Client: My target is a siderophore-interacting protein from an unclassified Microbacterium: MQDAELVAALATAMIVKDAAGIRRLLDAEVTMVVDGGPLDLGGELIGRDVAAVELLSYPPDLAVVGINGAPGIVARRDGEVVATVSAVARRGLIVTLWSVRNPDKLRHWDS

My starting binder is this antibody Fv: VH: QVKLVQSGAEVKKPGASVKVSCKASGYTYNLFDAAWVRQAPGQGLEWIGEIRHFDRGTNYAQKFQGRATMTADTSTSTVYMELSSLRSEDTAVYYCARFGRVSSGKTVWGQGTTVTVSS VL: DIQMTQSPSSLSASVGDRVTITCQASQDIIIGLNWYQQKPGKAPKLLIYYAKNLQSGVPSRFSGSGSGTDYTFTISSLQPEDIATYYCQQLFPPPWTFGGGTKVEIK

Computed backbone of the complex, before any changes:
Amino acid sequence: MQDAELVAALATAMIVKDAAGIRRLLDAEVTMVVDGGPLDLGGELIGRDVAAVELLSYPPDLAVVGINGAPGIVARRDGEVVATVSAVARRGLIVTLWSVRNPDKLRHWDS
Amino acid sequence: QVKLVQSGAEVKKPGASVKVSCKASGYTYNLFDAAWVRQAPGQGLEWIGEIRHFDRGTNYAQKFQGRATMTADTSTSTVYMELSSLRSEDTAVYYCARFGRVSSGKTVWGQGTTVTVSS
Amino acid sequence: DIQMTQSPSSLSASVGDRVTITCQASQDIIIGLNWYQQKPGKAPKLLIYYAKNLQSGVPSRFSGSGSGTDYTFTISSLQPEDIATYYCQQLFPPPWTFGGGTKVEIK
């Protein structure tokens, strides 16, 4: 499955809150790095189940977009971008996730 | 080090409202991300709701829907929980807390605010 | 809202005993479960996050296990300072709900 197809499938599973669907897209040892900024306890999550639980918490207004030349996900609330999600895949499974929830790094999406 | 400092004890009559504040210190930016939990005398912990920093979303337990309102003041690193239409069963200690799911840090709790509802 | 059924509501044990507390969720919570210790007059203290991960500074006699709907908290050798009420809490989905608590006493 190509990276764009994996990211689209991830966005769809997050929108409908399909925990099993999210888990099927993730490597068992997936690493999720969250940049939450100064007010959010961001960090690193390791493991399929922990990453899936975190992804299910995102608001459902999600779109697949280009992020640094690769497919990614933008999450919105009330029209404002509140998070991004980027993924790296190997052999049809997502092995790394990055999510920016830091408002200082999201300003360019608000224009 | 992060501390959550809550406003002082309140005594209210049935039908009134109460607004409890929770101020974070030890950050360079304002705190939005808080959950509220209460504990009636001799009873267990009861989650009221949350206000989240990254998406400014609020979630309330069904029991408190329509009575609880959570807001944040970014400029002062303070979150608020207001509970309306108070009854005697709302007598409890109200805690603000930050629940860590992603962080290597700890869950942080405020010191608690006693709200007493009596005629 | 997800209902968390915690058992037992209270227990009494001797120093050195193994203590086991359970929580059952009304639906699959995918290891999204914390365990807290609360002493009288104090805010709750996180012991275990994501079902099995020991919080920093928490003694190794505390442990958690489980998945799906069934979760277990264990004190391998009860100490006098472990007298407290223990709560589970589900973290997924909101609203986040607590179990009813388990009061642990020394005989």
């Amino acid at each position: 499955m190509q990276d764009a197809e994996l990211v689209a499938a991830l966005a769809t599973a997050m929108i409908v809150k399909d925990a099993a669907g999210i888990r099927r897209l993730l490597d068992a040892e997936v690493t999720m790095v969250v940049d939450g900024g100064p007010l959010d306890l961001g960090g690193e999550l390791i493991g399929r189940d922990v990453a899936a639980v975190e992804l299910l918490s995102y608001p459902p207004d999600l779109a697949v977009v280009g992020i640094n030349g690769a497919p990614g996900i933008v999450a919105r609330r009330d029209g404002e971008v509140v998070a991004t999600v980027s993924a790296v895949a190997r052999r049809g499974l997502i092995v790394t996730l990055w999510s920016v929830r830091n408002p200082d790094k999201l300003r360019h999406w608000d224009s | 080090q992060v501390k959550l400092v809550q406003s002082g004890a309140e005594v209210k009559k049935p039908g009134a409202s109460v607004k409890v504040s929770c101020k974070a210190s030890g950050y360079t930016y304002n705190l939005f991300d808080a959950a509220w939990v209460r504990q009636a005398p001799g009873q267990g912990l009861e989650w009221i709701g949350e206000i989240r920093h990254f998406d400014r979303g609020t979630n309330y337990a069904q029991k408190f829907q329509g009575r609880a309102t959570m807001t944040a003041d970014t400029s002062t690193s303070t979150v608020y929980m207001e509970l309306s239409s108070l009854r005697s069963e709302d007598t409890a200690v109200y805690y603000c807390a930050r629940f860590g799911r992603v962080s290597s840090g700890k869950t942080v709790w405020g010191q608690g605010t006693t709200v007493t509802v009596s005629s | 809202d997800i209902q968390m059924t915690q058992s037992p509501s209270s227990l009494s044990a001797s120093v050195g005993d193994r203590v086991t507390i359970t929580c059952q969720a009304s639906q699959d919570i995918i290891i999204g479960l914390n365990w807290y210790q609360q002493k009288p007059g104090k805010a709750p203290k996180l012991l275990i996050y994501y079902a099995k991960n020991l919080q920093s500074g928490v003694p190794s006699r505390f442990s958690g296990s489980g998945s799906g709907t069934d979760y277990t908290f264990t004190i391998s050798s009860l100490q006098p300072e472990d007298i407290a009420t223990y709560y589970c809490q589900q973290l997924f989905p909101p609203p986040w709900t607590f179990g009813g608590g388990t009061k642990v006493e020394i005989k």

Where does it sit?

Consultant: Numbering sequentially along each chain, VH covers the target's loop around Leu39 and Leu41 and reaches a strand region bearing Arg77 and Val82. VL lies along the target's helix from Asp49 to Leu56. All structures and outcomes here come from computation, with nothing measured.

Client: With VH Lys106 changed to Arg, would the binder hold on more firmly?

Consultant: No, it is predicted to hold about as firmly as before. In CDR-H3, Lys has no steady contact, and Arg only grazes target Leu41. VH Asp33 also stops sitting near the like-charged target Asp40, without evident benefit. The parent sequence, our best so far, stays unchanged.

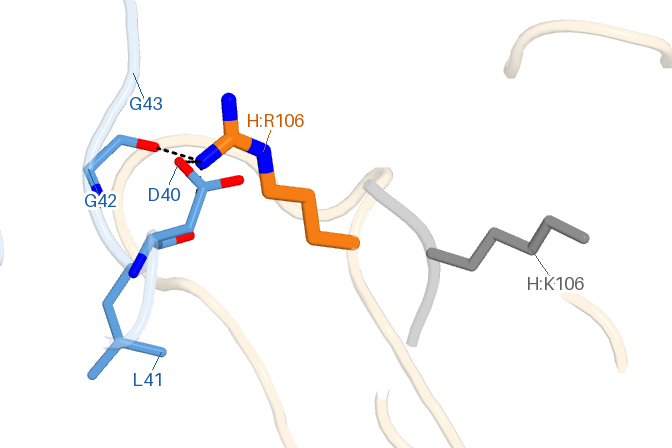
VH Lys106 to Arg, with the old side chain gray, the new one orange, and target Asp40, Leu41, Gly42 and Gly43 blue. Throughout, dashed lines are the polar contacts of just the one model drawn; only those that persist from model to model count as bonds in the text.

Client: Before I order VL Ile31 to Val, does it hurt binding?

Consultant: No, the prediction is that it helps. This CDR-L1 residue keeps its contact with target Asp49 and adds Val50, while VL Tyr50 gains target Val53. The shorter side chain may let VL settle closer to the helix. This mutant becomes the parent sequence.

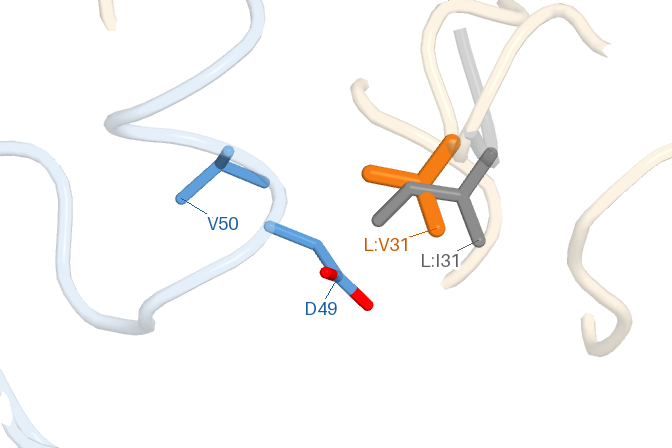
VL Ile31 to Val beside target Asp49 and Val50.

Client: Does VH Ser103 to Arg compromise binding?

Consultant: No, its predicted binding matches the parent sequence. In CDR-H3, Ser hydrogen-bonds to the backbone of target Glu44. Arg bonds there through its own backbone and rests on target Gly42 and Gly43, apparently an even trade. Ser stays.

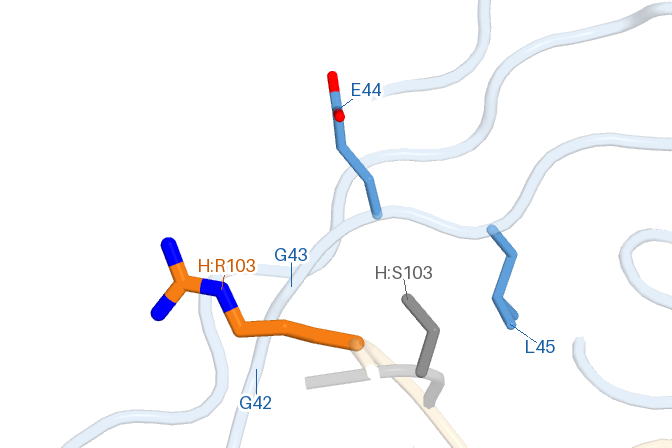
VH Ser103 to Arg with target Gly42, Gly43, Glu44 and Leu45.

Client: How does VH Ser103 to Gln affect recognition?

Consultant: Modelled recognition looks essentially the same. Gln exchanges the bond to target Glu44 for one to Asp40 and leans on Leu41, while VH Val102 gains target Glu54. Different polar side chains seem able to find partners here. The swap is not kept.

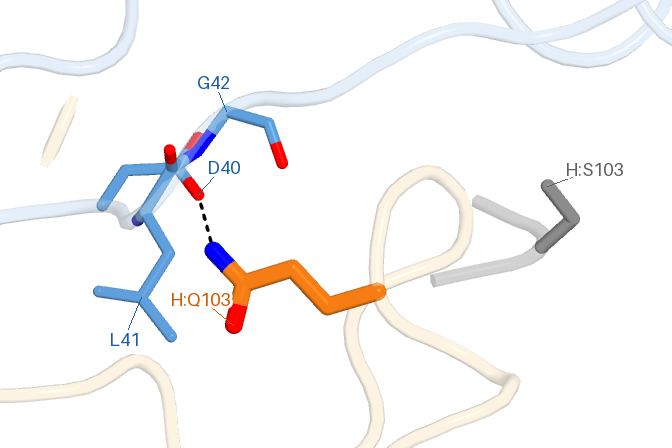
VH Ser103 to Gln near target Asp40, Leu41 and Gly42, with the old binder laid onto the new pose.

Client: I need something at least as good as the parent sequence. Does VH Phe54 to Trp clear that bar?

Consultant: Yes, it is predicted to match it, though a tie leaves Phe in place. Both rings meet target Arg101 from CDR-H2, but Trp trades target Pro59 for Tyr58 and Ala83, and VH His53 loses target Leu39. The extra bulk seems merely to redistribute the packing.

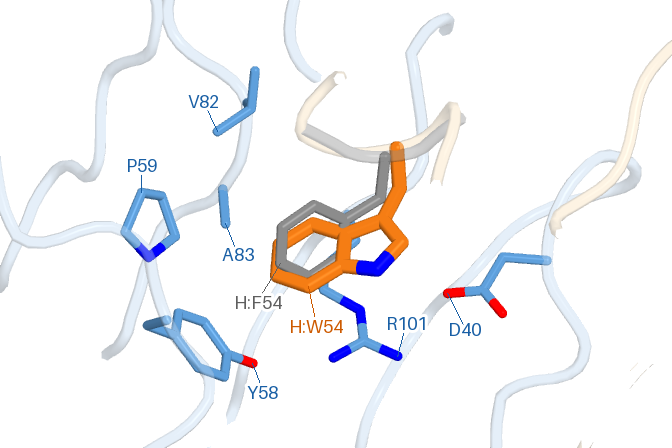
VH Phe54 to Trp among target Tyr58, Pro59, Val82, Ala83 and Arg101.

Client: True or false: VH Arg98 to Tyr with VL Tyr50 to His boosts affinity.

Consultant: False; predicted affinity falls sharply, and both swaps are dropped. In the parent sequence, CDR-H3's Arg98 bonds to the backbone of target Leu39 and lies against Leu41. CDR-L2's Tyr50 covers target Leu45, Val50 and Val53 and hydrogen-bonds to Glu54. The mutant cannot be placed reliably on the target, so its contacts are unknown, and neither swap can be blamed alone.

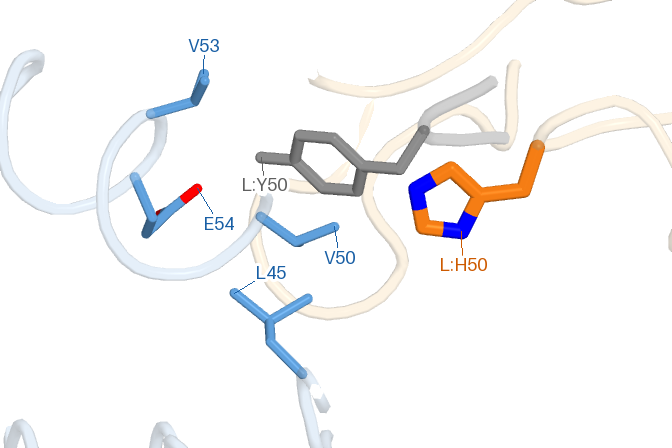
VL Tyr50 to His with target Leu45, Val50, Val53 and Glu54.

Client: Would VH Gly57 to Leu give a firmer hold?

Consultant: Yes, a firmer hold is predicted. Gly in CDR-H2 only brushes target Arg77, whereas Leu rests against it, and VH Phe54 gains target Val82. Arginine has a hydrocarbon stem beneath its charge, which plausibly suits leucine. Leu57 joins the parent sequence.

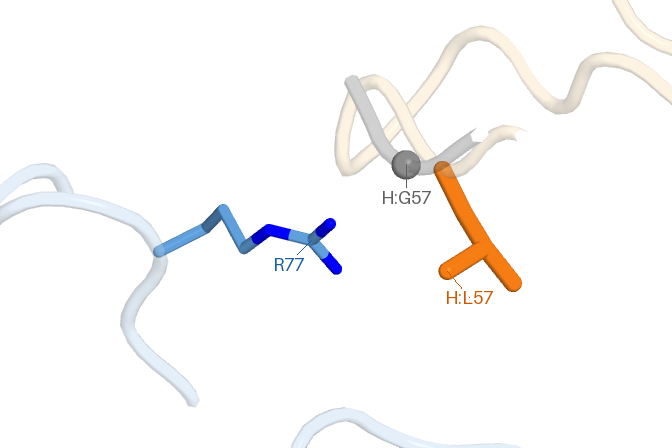
VH Gly57 to Leu beside target Arg77.

Client: Before I order VH Tyr29 to Ile with VH Asp55 to Thr, do they hurt?

Consultant: Yes, computed binding suffers badly. In CDR-H1, Ile sits on target Leu39, which Tyr only skims. But CDR-H2's Asp55 gives up its salt bridge to target Arg77 and its packing on Pro59 and Val82, leaving Thr against Asp78. The binder shifts, VH Asn30 loses target Leu39, and VH Arg52 loses its bond to the backbone of target Ser57. The missing charge is a plausible cause, though the pair cannot isolate it. Neither swap is kept.

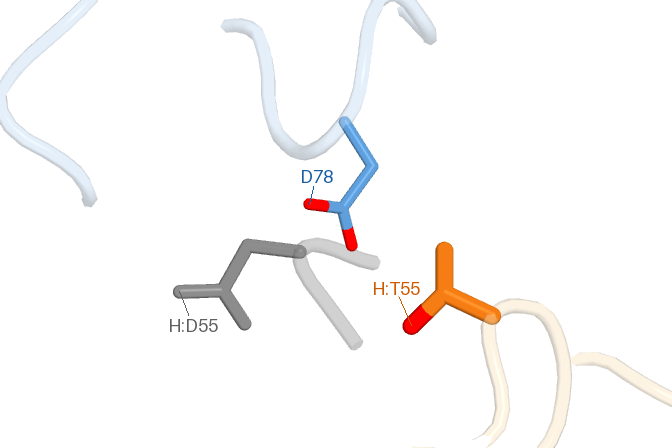
VH Asp55 to Thr near target Asp78, with the old binder laid onto the new pose.

Client: Does combining VH Asp33 to Asn, VH Lys106 to Arg and VL Gly32 to Ala compromise binding?

Consultant: No, it is a predicted improvement, and all three carry forward. Neither old VH residue has a steady contact. Now Asn33 in CDR-H1 hydrogen-bonds to target Asp40, an acid better matched to an amide than to another acid. VH Arg106 lies on target Leu41 and bonds to the backbone of Gly42. VL Ala32, like Gly, hardly reaches target Val53.

Elsewhere, VH Arg98 gains target Leu41, and VH Arg101 gains target Val53 and a bond to Ser57, while VL Tyr50 loses target Val53. VH Arg106 alone is neutral in the starting design, so I credit only the combination.

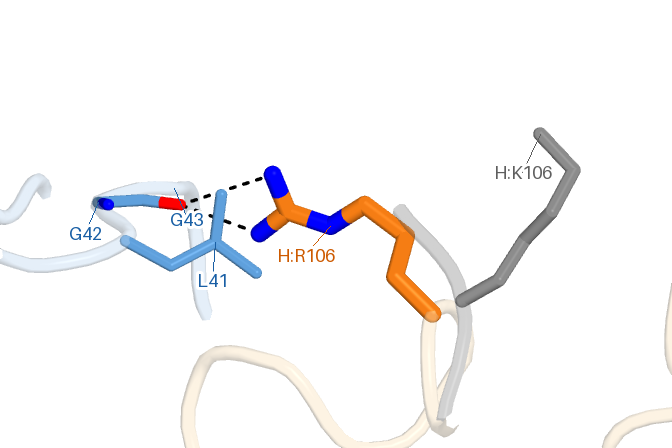
VH Lys106 to Arg with target Leu41, Gly42 and Gly43.

Client: What does VH Tyr29 to Phe do to recognition?

Consultant: Predicted recognition suffers, so Tyr stays. Tyr lightly touches target Pro38, and Phe has no stable contact, although VL Ala32 gains target Val53. The hydroxyl appears useful, but these contacts do not show why.

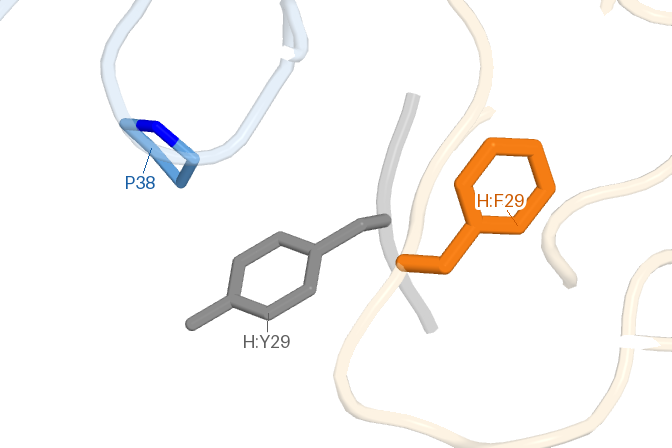
VH Tyr29 to Phe near target Pro38.

Client: Is the VH Arg98 to Lys mutant at least as good as the parent sequence?

Consultant: No, it is predicted to fall far short and is set aside. Arg lies against target Leu41, which Lys scarcely reaches. VH Arg106 also loses that leucine, VH Arg101 loses target Val53, and VH Val102 loses target Leu45. Positive charge seems insufficient; arginine's broad, flat end may help organise CDR-H3.

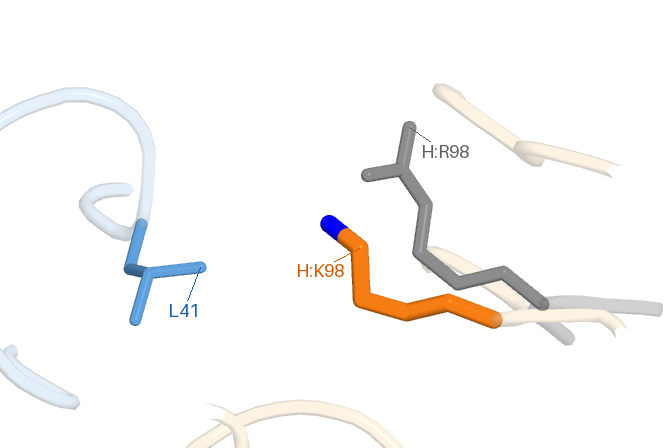
VH Arg98 to Lys beside target Leu41.

Client: True or false: VL Ala32 to Ser raises affinity.

Consultant: False; expected affinity stays level. Both small residues just skim target Val53 from CDR-L1, and the hydroxyl finds no target partner. Ala remains.

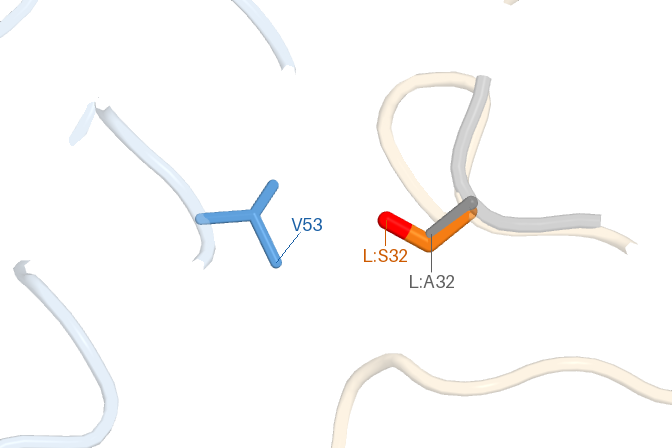
VL Ala32 to Ser beside target Val53.

Client: Would the binder grip more firmly with VH Phe32 to Trp?

Consultant: No, the modelled grip is about the same. Phe in CDR-H1 has only a glancing contact with target Leu39, and Trp has none that persists, so little seems at stake. Phe stays.

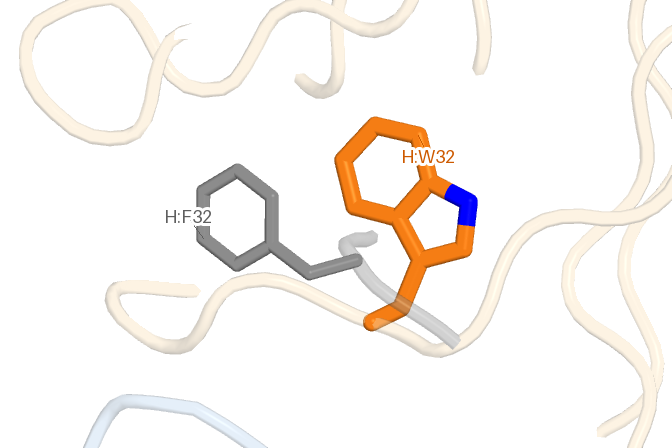
VH Phe32 to Trp, with the old binder laid onto the new pose and no target residue close enough to draw.

Client: Before VH Ser103 to Ile goes on the order sheet, does it hurt?

Consultant: Yes, predicted binding suffers greatly, so Ser stays. In the current parent sequence Ser rests on target Leu41, while Ile sits on Gly42, Gly43 and Leu45. The binder shifts, and VH Arg101 loses its packing on target Val53, salt bridge to Glu54 and bond to Ser57. Length alone is an unlikely cause, since Arg and Gln are tolerated, albeit in an earlier parent sequence. A branched, nonpolar side chain may displace the loop.

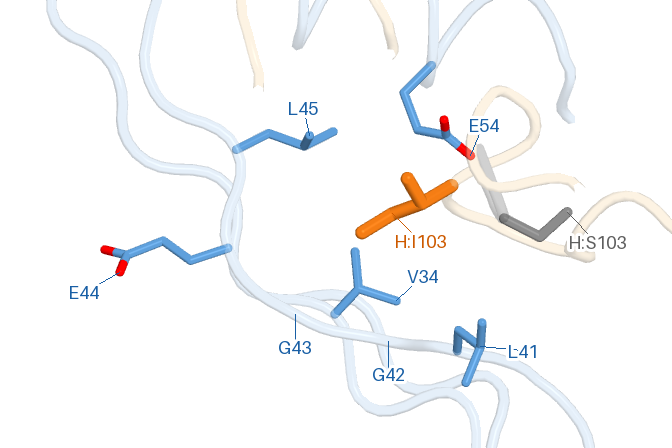
VH Ser103 to Ile near target Val34, Leu41 through Leu45, and Glu54, with the old binder laid onto the new pose.

Client: Does VH Thr28 to Asn with VL Trp96 to His compromise binding?

Consultant: Yes, it is predicted to, and neither is kept. These CDR-H1 and CDR-L3 positions have no steady target contact before or after. Yet VH Arg101, Val102 and Arg106 lose target Val53, Leu45 and Leu41 respectively, suggesting an indirect effect on CDR-H3 from either swap or both.

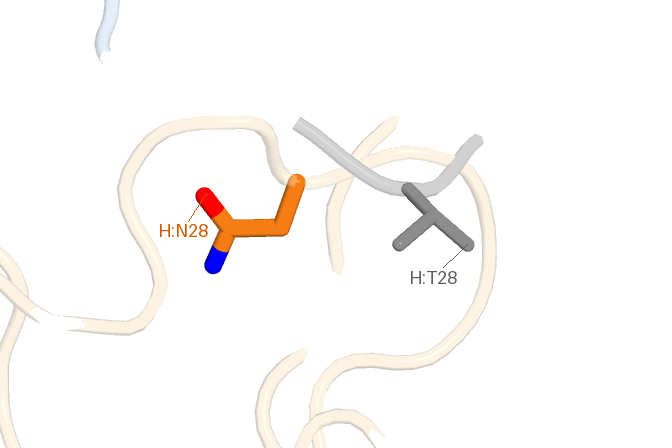
VH Thr28 to Asn, with no target residue close enough to draw.

Client: How does VL Gln55 to Ala with VL Leu91 to Phe affect recognition?

Consultant: Predicted recognition improves, and both enter the parent sequence. Position 55 in CDR-L2 has no steady target contact either way, and in CDR-L3, Phe91 loses Leu's faint touch on target Val53. Meanwhile VH Tyr29 gains target Leu41, and VL Ala32 gains target Val53. VH Arg101 now leans on target Ser57, giving up its hydrogen bond there and its salt bridge to Glu54. The benefit may come from indirect repacking, and neither swap can claim it alone.

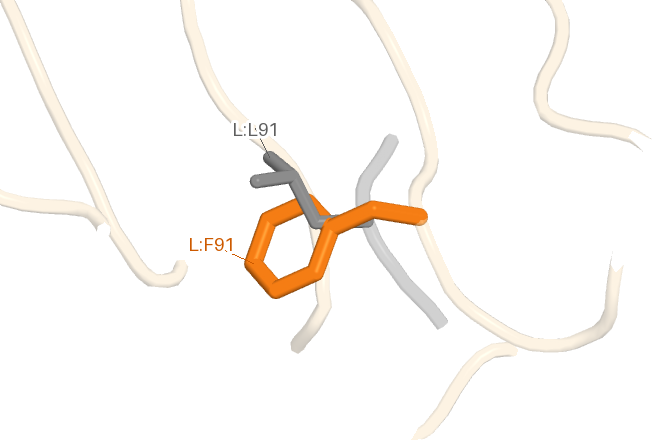
VL Leu91 to Phe, with no target residue close enough to draw.

Client: Which design is best overall?

Consultant: This one: VH: QVKLVQSGAEVKKPGASVKVSCKASGYTYNLFNAAWVRQAPGQGLEWIGEIRHFDRLTNYAQKFQGRATMTADTSTSTVYMELSSLRSEDTAVYYCARFGRVSSGRTVWGQGTTVTVSS VL: DIQMTQSPSSLSASVGDRVTITCQASQDIIVALNWYQQKPGKAPKLLIYYAKNLASGVPSRFSGSGSGTDYTFTISSLQPEDIATYYCQQFFPPPWTFGGGTKVEIK

It carries VH Asn33, Leu57 and Arg106, with VL Val31, Ala32, Ala55 and Phe91. Its predicted binding is far better than the starting design's, and its interface is modelled with confidence.

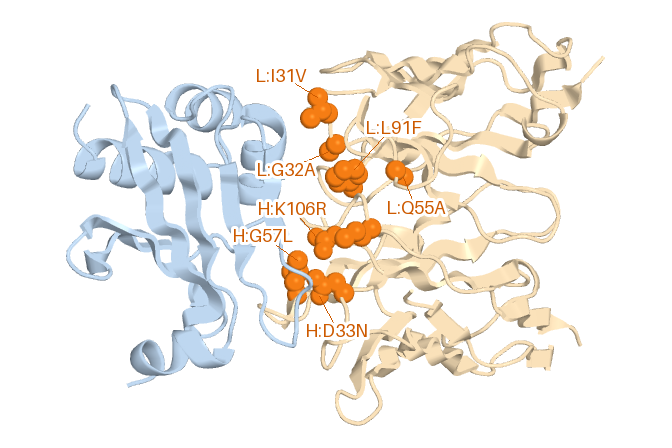
The whole final complex, with the target pale blue, the binder pale orange, and side chains that differ from the start as orange spheres.

Client: So what does this target want from a binder?

Consultant: The predictions favor surrounding target Leu41 with VH Tyr29, Arg98, Ser103 and Arg106, with a neutral amide at VH 33 facing target Asp40 and nonpolar VH Val102 against target Val34 and Leu45. Near target Arg77, they favor an acid at VH 55 and Leu at VH 57, alongside an aromatic ring at VH 54 and VH Arg56 pairing with target Asp78 and Glu80. The target's helix around Val53 takes nonpolar and aromatic packing from VL Ile30, Val31, Tyr50 and Phe92, with a small residue at VL 32. VL Ala55 and Phe91 are favored as a pair.

The predictions argue against Lys at VH 98, Phe at VH 29 and Ile at VH 103. They also suggest caution in replacing VH Asp55, VL Tyr50 or VL Trp96, though that evidence comes only from paired swaps. Enlarging VH Phe32 or Phe54 to Trp brings no expected gain.